# An antibody interface on bacterial acylphosphatase

An arginine closes the chain of this bacterial acylphosphatase, offering a binder both a positive charge and a long side chain to pack against. It lay within the site covered by an antibody Fv, which was mutated in successive rounds, each compared with the best design so far, the baseline. All structures, and all gains, losses and neutral effects, were computed rather than measured.

Target sequence: MTDVHHETIIFSGHVQGVGFRYSTLQIAKEFEVAGFVRNLPDGRVHVEVEGRADEIEAFVAMIHERMHGLVRKTERSSDRRPRQFTGFMIR

Starting design: VH: EVQLVESGGGLVQPGGSLRLSCAASGFTFSYYLMNWVRQAPGKGLEWVGQIDTKSHNYTTHYAESVKGRFTISRDDSKNSLYLQMNSLKTEDTAVYYCAREPLLVEEFEYWGQGTTVTVSS VL: DIVMTQTPLSLSVTPGQPASISCKSSQSLQEGDNNYFLNWVLQKPGQSPQRLIYEASNRASGVPDRFSGSGSGTDFTLKISRVEAEDVGVYYCMQTDSGYTFGQGTKLEIK

Predicted starting complex, target first:
């Protein structure tokens, strides 16, 4: 099993109730990434994403570009681990 | 056969503490998010909180009514979920259920039988 | 916080007759065309809750096909095509869009 780059990403701002998860899913389709996006009870949005590091970086950059007025803070942490996701979905 | 069995309930005075356990069997415990849900006497269901899997760093989330007073933890090697309840109030009196949640579908598939917590003088 | 409102809060049904329970949310529980964040849960007398419907319309394993869920946006409905004695209990809708919030419950009784 080949390890992949993985990130846990938390978006803060006006990110719930505005189609953020749907937009994130559509953006994920443009890149070779897998994982999910979900709302958190505290009003933030949680992403788990796997793929090549350059694909994940481009994915996050596109989220910021298309939804920049909604995102006030992005928190990221990363590691390498065996692949756990097939495709990208809303949770 | 999936089973969830809560324990540790009892009578406690306001301001006291109590630790609940949920013993899981019949499935690979570490693959699932786990939740606590409570039901006050004669009332409806109220979500208490959640703990995620190891791969998501065991992240926890809580209902506002318990935040700062309750702590959820899990021990995957013992197939056990815990709820540490501190600074208990009379409004915390309830039956407490643990519930299994799949990683990719937000539903409570299986519920335990519950354990009763009574907070009174 | 998402507010969940169920109507009616109580209903009494003759065996064999249909029943319908409404659940309304304070904001949409739908993301895109195919993602619904609404579940139904049943608590029979003296028992712990059990899953009934997930993602608005999917019956959980072992749930009879007389139960159906439907709806979109902020309006969701649970229907029982022919009520049986074993269906008595309290029915809750639950949102899973942001945190988890239950409706007040609808008590179903046989008359």
């Amino acid at each position: 099993m080949t390890d992949v780059h993985h990130e846990t990403i938390i978006f803060s701002g006006h990110v719930q109730g505005v189609g953020f998860r749907y937009s994130t899913l559509q953006i994920a389709k443009e890149f070779e990434v897998a994982g999910f996006v979900r709302n958190l009870p505290d009003g933030r949005v949680h992403v788990e994403v796997e793929g090549r590091a350059d694909e994940i970086e481009a994915f996050v950059a596109m989220i910021h570009e298309r939804m920049h007025g909604l995102v006030r803070k992005t928190e990221r942490s990363s590691d390498r681990r065996p692949r756990q996701f097939t495709g990208f979905m809303i949770r | 056969e999936v089973q969830l069995v809560e324990s540790g309930g009892g009578l406690v005075q306001p301001g006291g503490s109590l630790r609940l356990s949920c013993a899981a069997s019949g499935f690979t415990f570490s693959y699932y998010l786990m939740n606590w849900v409570r039901q006050a006497p004669g009332k409806g269901l109220e979500w208490v909180g959640q703990i995620d899997t190891k791969s998501h760093n065991y992240t926890t989330h809580y209902a506002e009514s318990v935040k700062g007073r309750f702590t959820i933890s899990r021990d995957d090697s013992k197939n056990s979920l815990y709820l540490q309840m501190n600074s208990l109030k009379t409004e915390d009196t309830a039956v407490y259920y643990c519930a299994r949640e799949p990683l990719l579908v937000e539903e409570f598939e299986y519920w335990g039988q519950g354990t009763t917590v009574t907070v009174s003088s | 916080d998402i507010v969940m409102t169920q109507t009616p809060l109580s209903l009494s049904v003759t065996p064999g007759q249909p029943a319908s329970i409404s659940c309304k949310s304070s904001q949409s529980l739908q993301e895109g065309d195919n993602n619904y964040f609404l579940n139904w849960v049943l608590q029979k007398p003296g028992q712990s809750p059990q899953r009934l419907i997930y993602e608005a319309s999917n019956r959980a394993s072992g749930v009879p096909d007389r139960f159906s869920g439907s709806g979109s946006g902020t309006d969701f409905t649970l229907k029982i095509s022919r009520v049986e004695a074993e269906d008595v209990g309290v029915y809750y809708c639950m949102q899973t869009d942001s945190g988890y919030t239950f409706g007040q419950g609808t008590k179903l009784e046989i008359k």

Residues are numbered sequentially along each chain, not by an antibody scheme.

## The loops around target Arg21 and Ile90

In round 1, heavy-chain Leu103→Trp with light-chain Asp97→Ser was predicted to be strongly detrimental to binding. Leu103 had made a backbone hydrogen bond to target Arg91, while Asp97 had formed a salt bridge with target Arg21 and a backbone hydrogen bond to Asn39. No reliable pose emerged, so loss of the charge pair was only a possible cause.

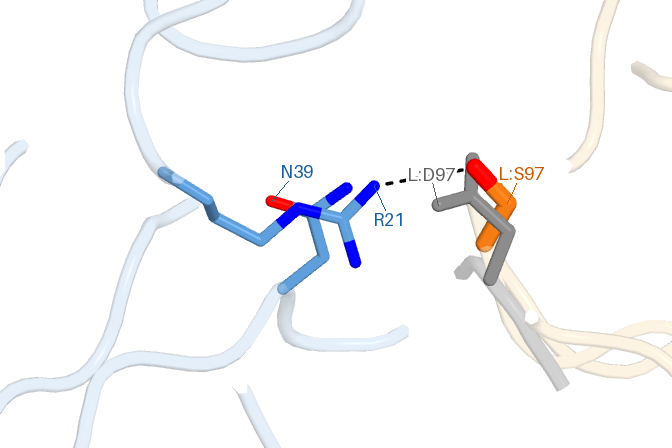
Light-chain Asp97→Ser near target Arg21 and Asn39, with the old side chain gray, the new one orange and target residues blue. In every panel, a dashed line is a polar contact in that particular model; the description keeps to bonds found in a majority of the models.

Round 2 paired heavy-chain His56→Val with light-chain Asp97→Gln, and predicted affinity declined. His56 had rested against target Phe36 and Glu48. The new contacts were uncertain, but valine is shorter than histidine, and glutamine cannot form a salt bridge.

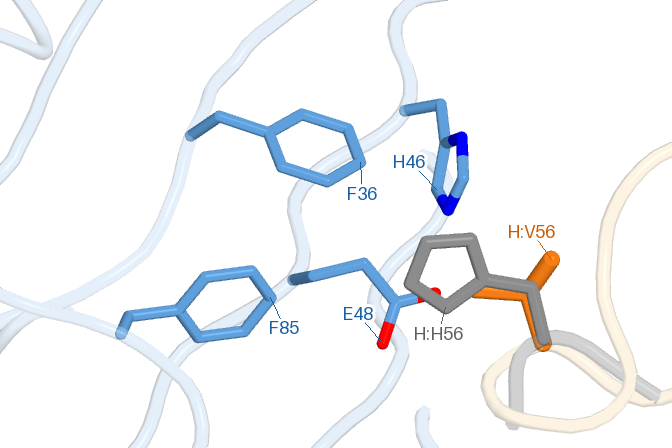
Heavy-chain His56→Val, laid onto the earlier pose, near target Phe36, His46 and Glu48.

Following light-chain Glu31→Arg and Phe37→Trp in round 3, the modelled complex was far less stable. Glu31 had paired with target Arg21 and hydrogen-bonded to the backbone of Arg21 and Tyr22, while Phe37 lay against target Arg21, Ile90 and Arg91. The variant could not be placed reliably, though charge repulsion and crowding were both plausible.

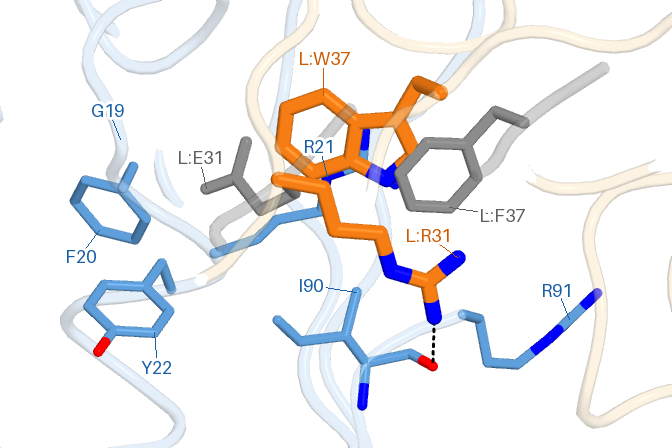
Light-chain Glu31→Arg and Phe37→Trp near target Arg21, Tyr22, Ile90 and Arg91.

Carrying light-chain Glu31→Trp and Asn35→Val, the binder of round 4 was expected to attach much less firmly. Asn35 had touched target Ile90. The new arrangement was unresolved, but tryptophan could reproduce neither the charge nor the hydrogen-bond acceptors of Glu31.

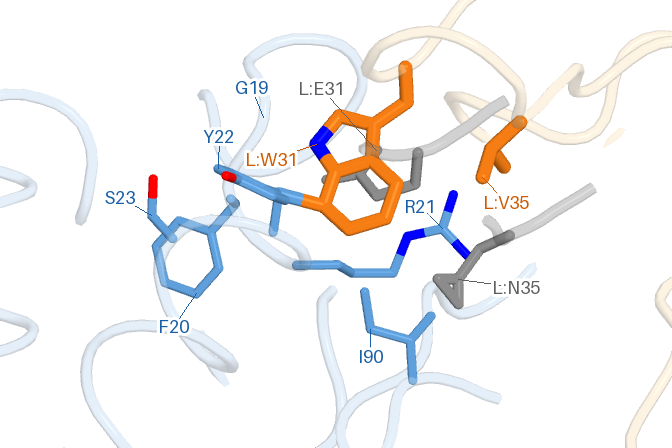
Light-chain Glu31→Trp and Asn35→Val near target Arg21, Tyr22 and Ile90.

With heavy-chain Glu101→Gly and light-chain Asp97→Leu in round 5, the modelled binder held the target far less firmly. No dependable pose was found. The two acids had paired with target Arg91 and Arg21 respectively, so the variant probably suffered from poorer charge complementarity.

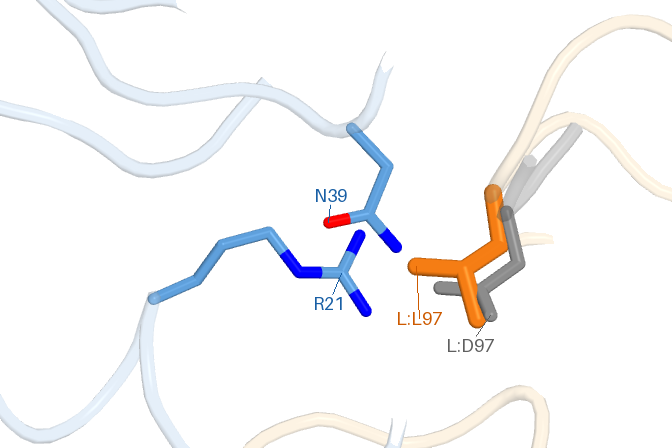
Light-chain Asp97→Leu, laid onto the earlier pose, near target Arg21 and Asn39.

In round 6, light-chain Gly32→Trp with Asn35→Phe was predicted to harm binding greatly. Gly32 had only grazed target Tyr22, and Asn35 had met target Ile90. Two aromatic side chains may have crowded or reshaped the loop, although no trustworthy pose showed this.

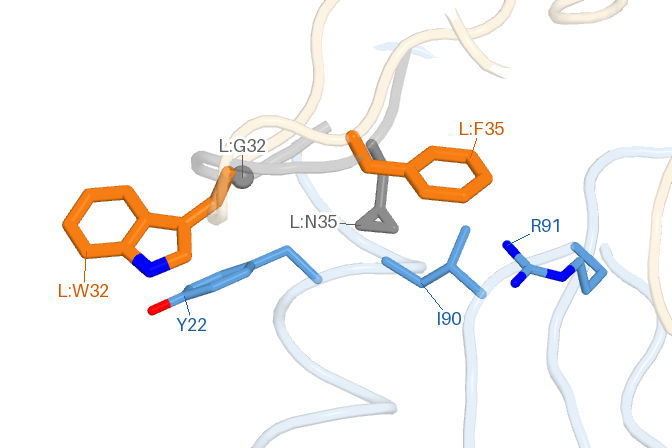
Light-chain Gly32→Trp and Asn35→Phe near target Tyr22, Ile90 and Arg91.

## The strands bearing target Arg38 and His46

Round 7 introduced heavy-chain Asp52→Glu and Glu107→Gly, and predicted affinity improved, making this variant the baseline. Glu52 kept the salt bridge to target Arg38, and position 107 made no lasting contact before or after. Longer reach or a more flexible loop might have helped, but the contacts did not explain the gain.

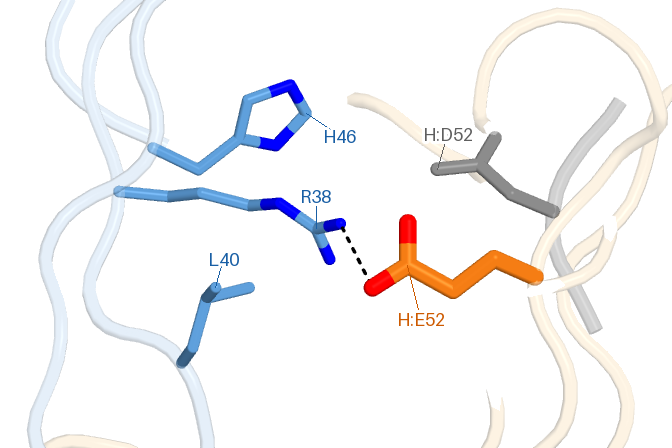
Heavy-chain Asp52→Glu near target Arg38, Leu40 and His46.

Following heavy-chain His56→Tyr and Glu106→Arg in round 8, the computed complex was more stable, and both mutations were kept. In the preceding baseline, His56 had packed and hydrogen-bonded with target His46; tyrosine spanned His46 and Glu48. Position 106 exchanged packing on target Arg91 for a place near the like charge of Arg38, and heavy-chain Leu103 left target Phe36. These changes gave no obvious reason for the improvement.

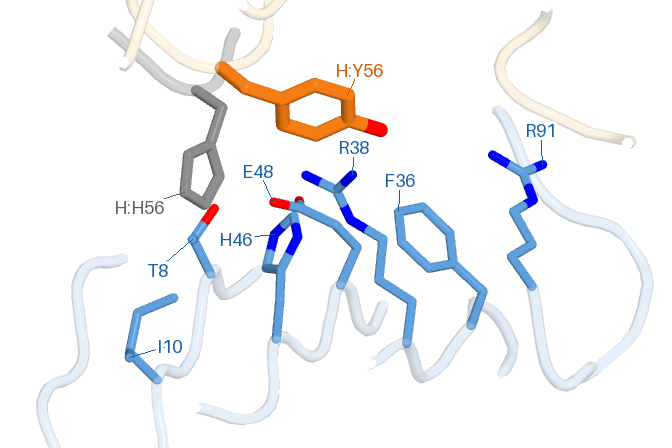
Heavy-chain His56→Tyr near target Phe36, Arg38, His46 and Glu48.

Carrying heavy-chain Tyr56→Phe and Arg106→Glu, the binder of round 9 was expected to attach far less firmly. Phe56 lay against target Phe36 and Glu48, away from His46, and Glu106 returned to target Arg91. Heavy-chain Leu103 and light-chain Phe37 also regained contacts, to no avail. Together with round 8, this suggested a preference for Arg106, the Tyr56 hydroxyl or both.

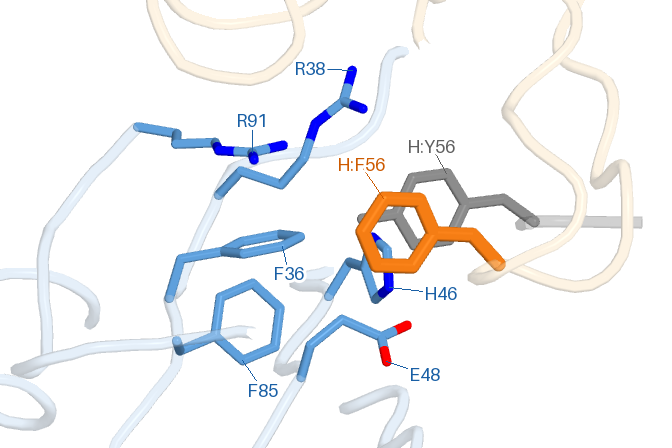
Heavy-chain Tyr56→Phe near target Phe36, His46 and Glu48.

With heavy-chain Glu52→Asp and Tyr56→Ile in round 10, the modelled binder held the target about as firmly, and the baseline stood. Aspartate preserved the salt bridge to target Arg38. Isoleucine kept contact with target His46 and traded Glu48 for Leu40, while heavy-chain His61 gained a hydrogen bond to target Asp42. Either both mutations were tolerated or their effects cancelled.

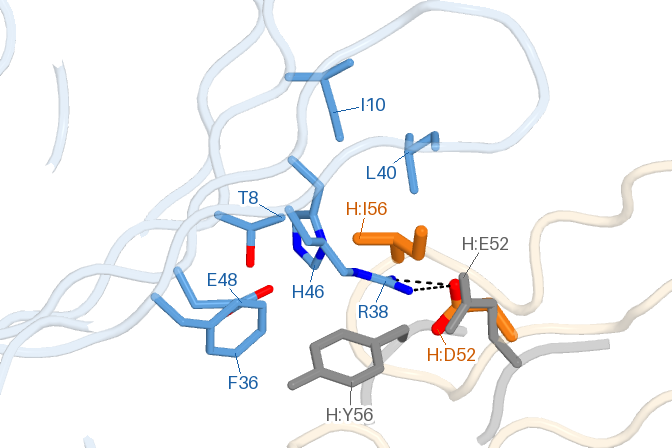
Heavy-chain Glu52→Asp and Tyr56→Ile near target Arg38, Leu40 and His46.

## The target's C-terminus and adjoining surfaces

In round 11, light-chain Asn35→Ile with Phe37→Gln was predicted to be severely detrimental. The original residues had packed against target Ile90 and Arg21 respectively. The variant's placement was uncertain, but losing an aromatic face beside the arginine was a plausible cost.

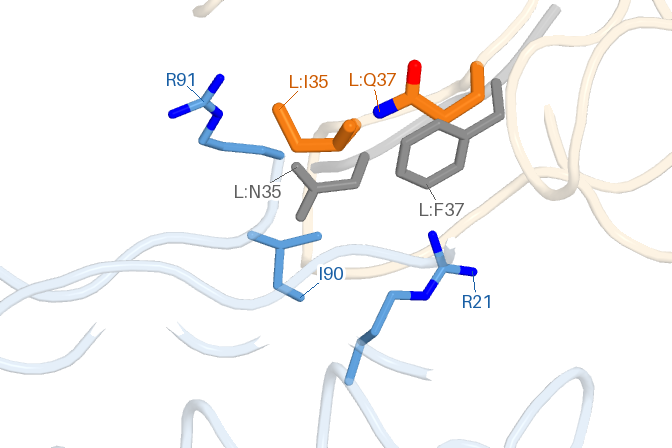
Light-chain Asn35→Ile and Phe37→Gln near target Arg21, Ile90 and Arg91.

Round 12 combined heavy-chain Tyr56→Ile with Leu104→Asn, and predicted affinity rose, so both entered the baseline. Isoleucine again met target Leu40 and His46, and heavy-chain His61 reached target Asp42. Asn104 packed against target Arg91, whereas leucine had only brushed Met89 and Arg91. This closer fit may have contributed, but the neutral variant of round 10 also differed at position 52, so Asn104 was not isolated.

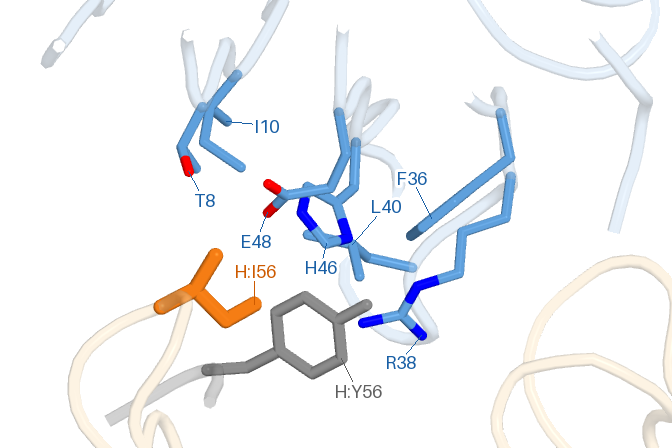
Heavy-chain Tyr56→Ile near target Leu40, His46 and Glu48.

Following light-chain Asn35→Phe and Asp97→Ser in round 13, the modelled complex was less stable. Phe35 touched target Leu25 as well as Ile90, while Ser97 replaced the salt bridge to target Arg21 with hydrogen bonds. Heavy-chain contacts also rearranged, with Ile56 leaving target Leu40 and Asn104 leaving target Arg91. A neutral hydroxyl was probably a poor substitute for the acid.

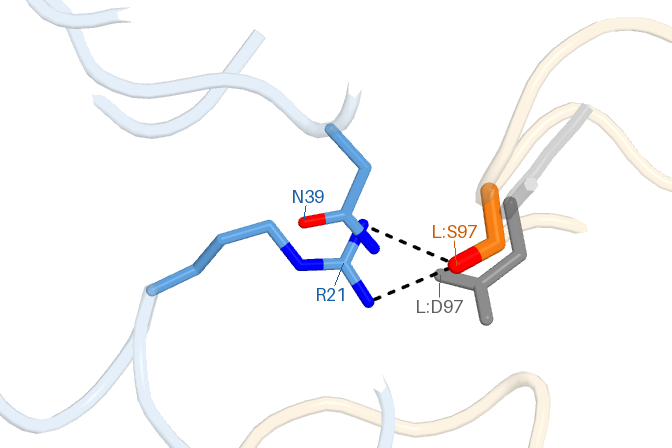
Light-chain Asp97→Ser near target Arg21 and Asn39.

Carrying heavy-chain Asn104→Trp and light-chain Phe37→Tyr, the binder of round 14 was expected to attach with about equal firmness, and neither mutation was kept. Trp104 still lay against target Arg91. Tyr37 retained the ring's packing and added hydrogen bonds to target Arg21 and the Arg91 backbone. These bonds may only have repaid the cost of displacing water, or offset a penalty from tryptophan.

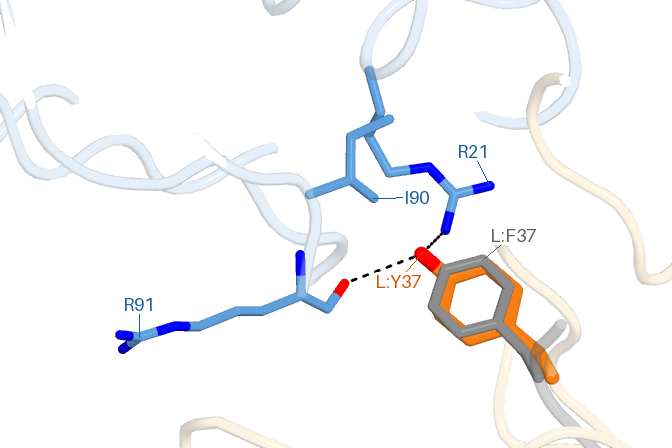
Light-chain Phe37→Tyr near target Arg21, Ile90 and Arg91.

With heavy-chain Asn104→Gln and light-chain Glu31→Lys in round 15, the modelled binder held the target much less firmly. No credible pose remained. Glutamine merely lengthened the amide that had met target Arg91, whereas lysine reversed the charge facing target Arg21. The latter seemed the likelier cause, consistent with rounds 3 and 4.

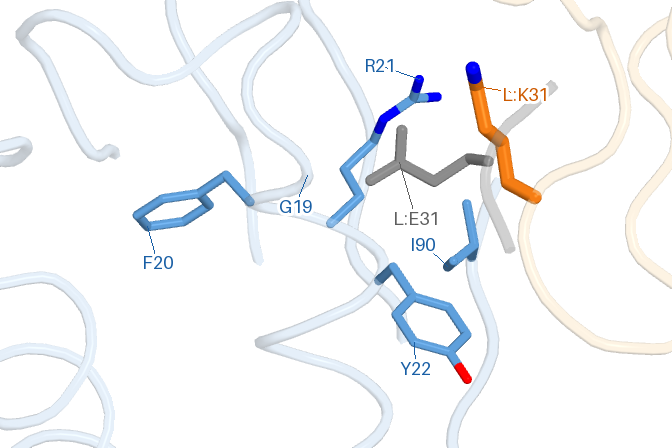
Light-chain Glu31→Lys near target Gly19, Arg21 and Tyr22.

## The margins of the interface

In round 16, heavy-chain Leu33→Asp with light-chain Gly99→Trp was predicted to weaken binding greatly. The old residues had only skimmed target Arg38 and Pro41 respectively. Asp33 formed salt bridges with target Arg38 and Arg91, and Trp99 packed on target Pro41, but the pose shifted and light-chain Glu31 lost contact with target Gly19. The local gains apparently came at the expense of the overall fit.

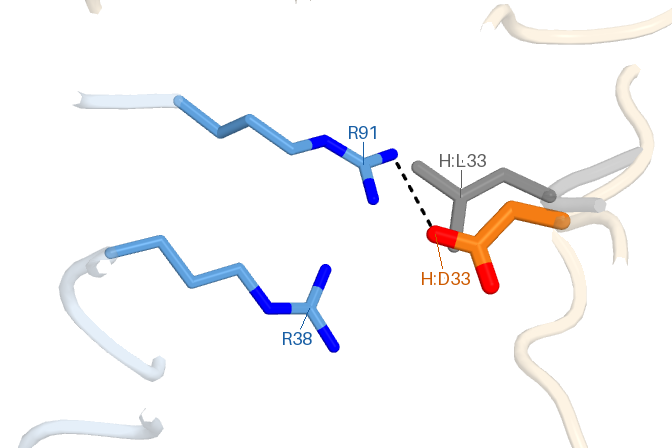
Heavy-chain Leu33→Asp near target Arg38 and Arg91, with the old binder laid onto the new pose.

Round 17 brought heavy-chain Thr59→Tyr and light-chain Gly32→Met, and predicted affinity fell. Both positions had scarcely reached the target. Tyr59 now met target Thr8, and Met32 lay across target Tyr22, Leu25 and Ile90. Heavy-chain contacts rearranged as in round 13, and the packing lost by Ile56, His61 and Asn104 may have outweighed the additions.

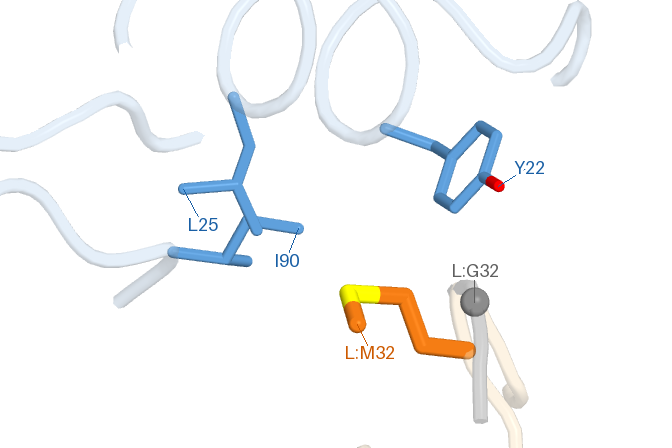
Light-chain Gly32→Met near target Tyr22, Leu25 and Ile90.

## The interface as a whole

The best design was that of round 12, predicted to bind far better than the start and modelled with a confident interface. It carried heavy-chain Asp52→Glu, His56→Ile, Leu104→Asn, Glu106→Arg and Glu107→Gly, with the light chain unchanged.

Final design: VH: EVQLVESGGGLVQPGGSLRLSCAASGFTFSYYLMNWVRQAPGKGLEWVGQIETKSINYTTHYAESVKGRFTISRDDSKNSLYLQMNSLKTEDTAVYYCAREPLNVRGFEYWGQGTTVTVSS VL: DIVMTQTPLSLSVTPGQPASISCKSSQSLQEGDNNYFLNWVLQKPGQSPQRLIYEASNRASGVPDRFSGSGSGTDFTLKISRVEAEDVGVYYCMQTDSGYTFGQGTKLEIK

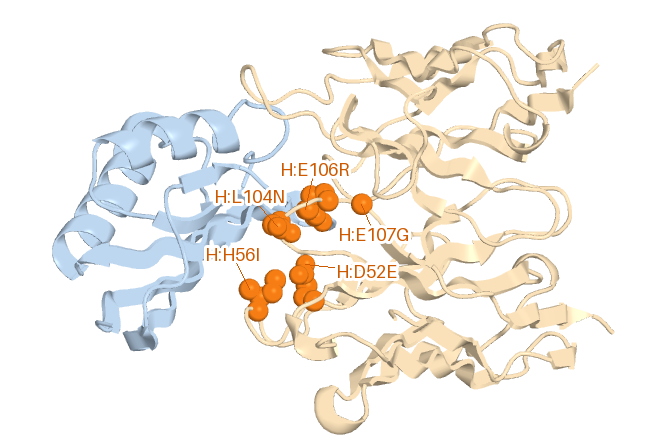
The final complex, with the target pale blue, the binder pale orange and side chains differing from the start as orange spheres.

The predictions favored a binder that met the target's arginines with well-placed acids and close packing, although paired mutations left each individual preference an inference. Target Arg21 was best served by acidic light-chain Glu31 and Asp97 and an aromatic ring at light-chain 37, either phenylalanine or apparently tyrosine. Small polar light-chain Asn35 and Ser98 met target Ile90 and Gln16.

On the heavy chain, the favored arrangement placed an acid at 52 against target Arg38, Ile56 on target Leu40 and His46, and His61 on target Pro41 and Asp42. Heavy-chain Asn104 and Arg106, accompanied by Gly107, packed on target Arg91, even though Arg106 lay near a like charge. The predictions argued against neutralizing or reversing the two light-chain acids, replacing light-chain Asn35 with a hydrophobic residue, or enlarging light-chain Gly32 and Gly99, even where doing so created new contacts.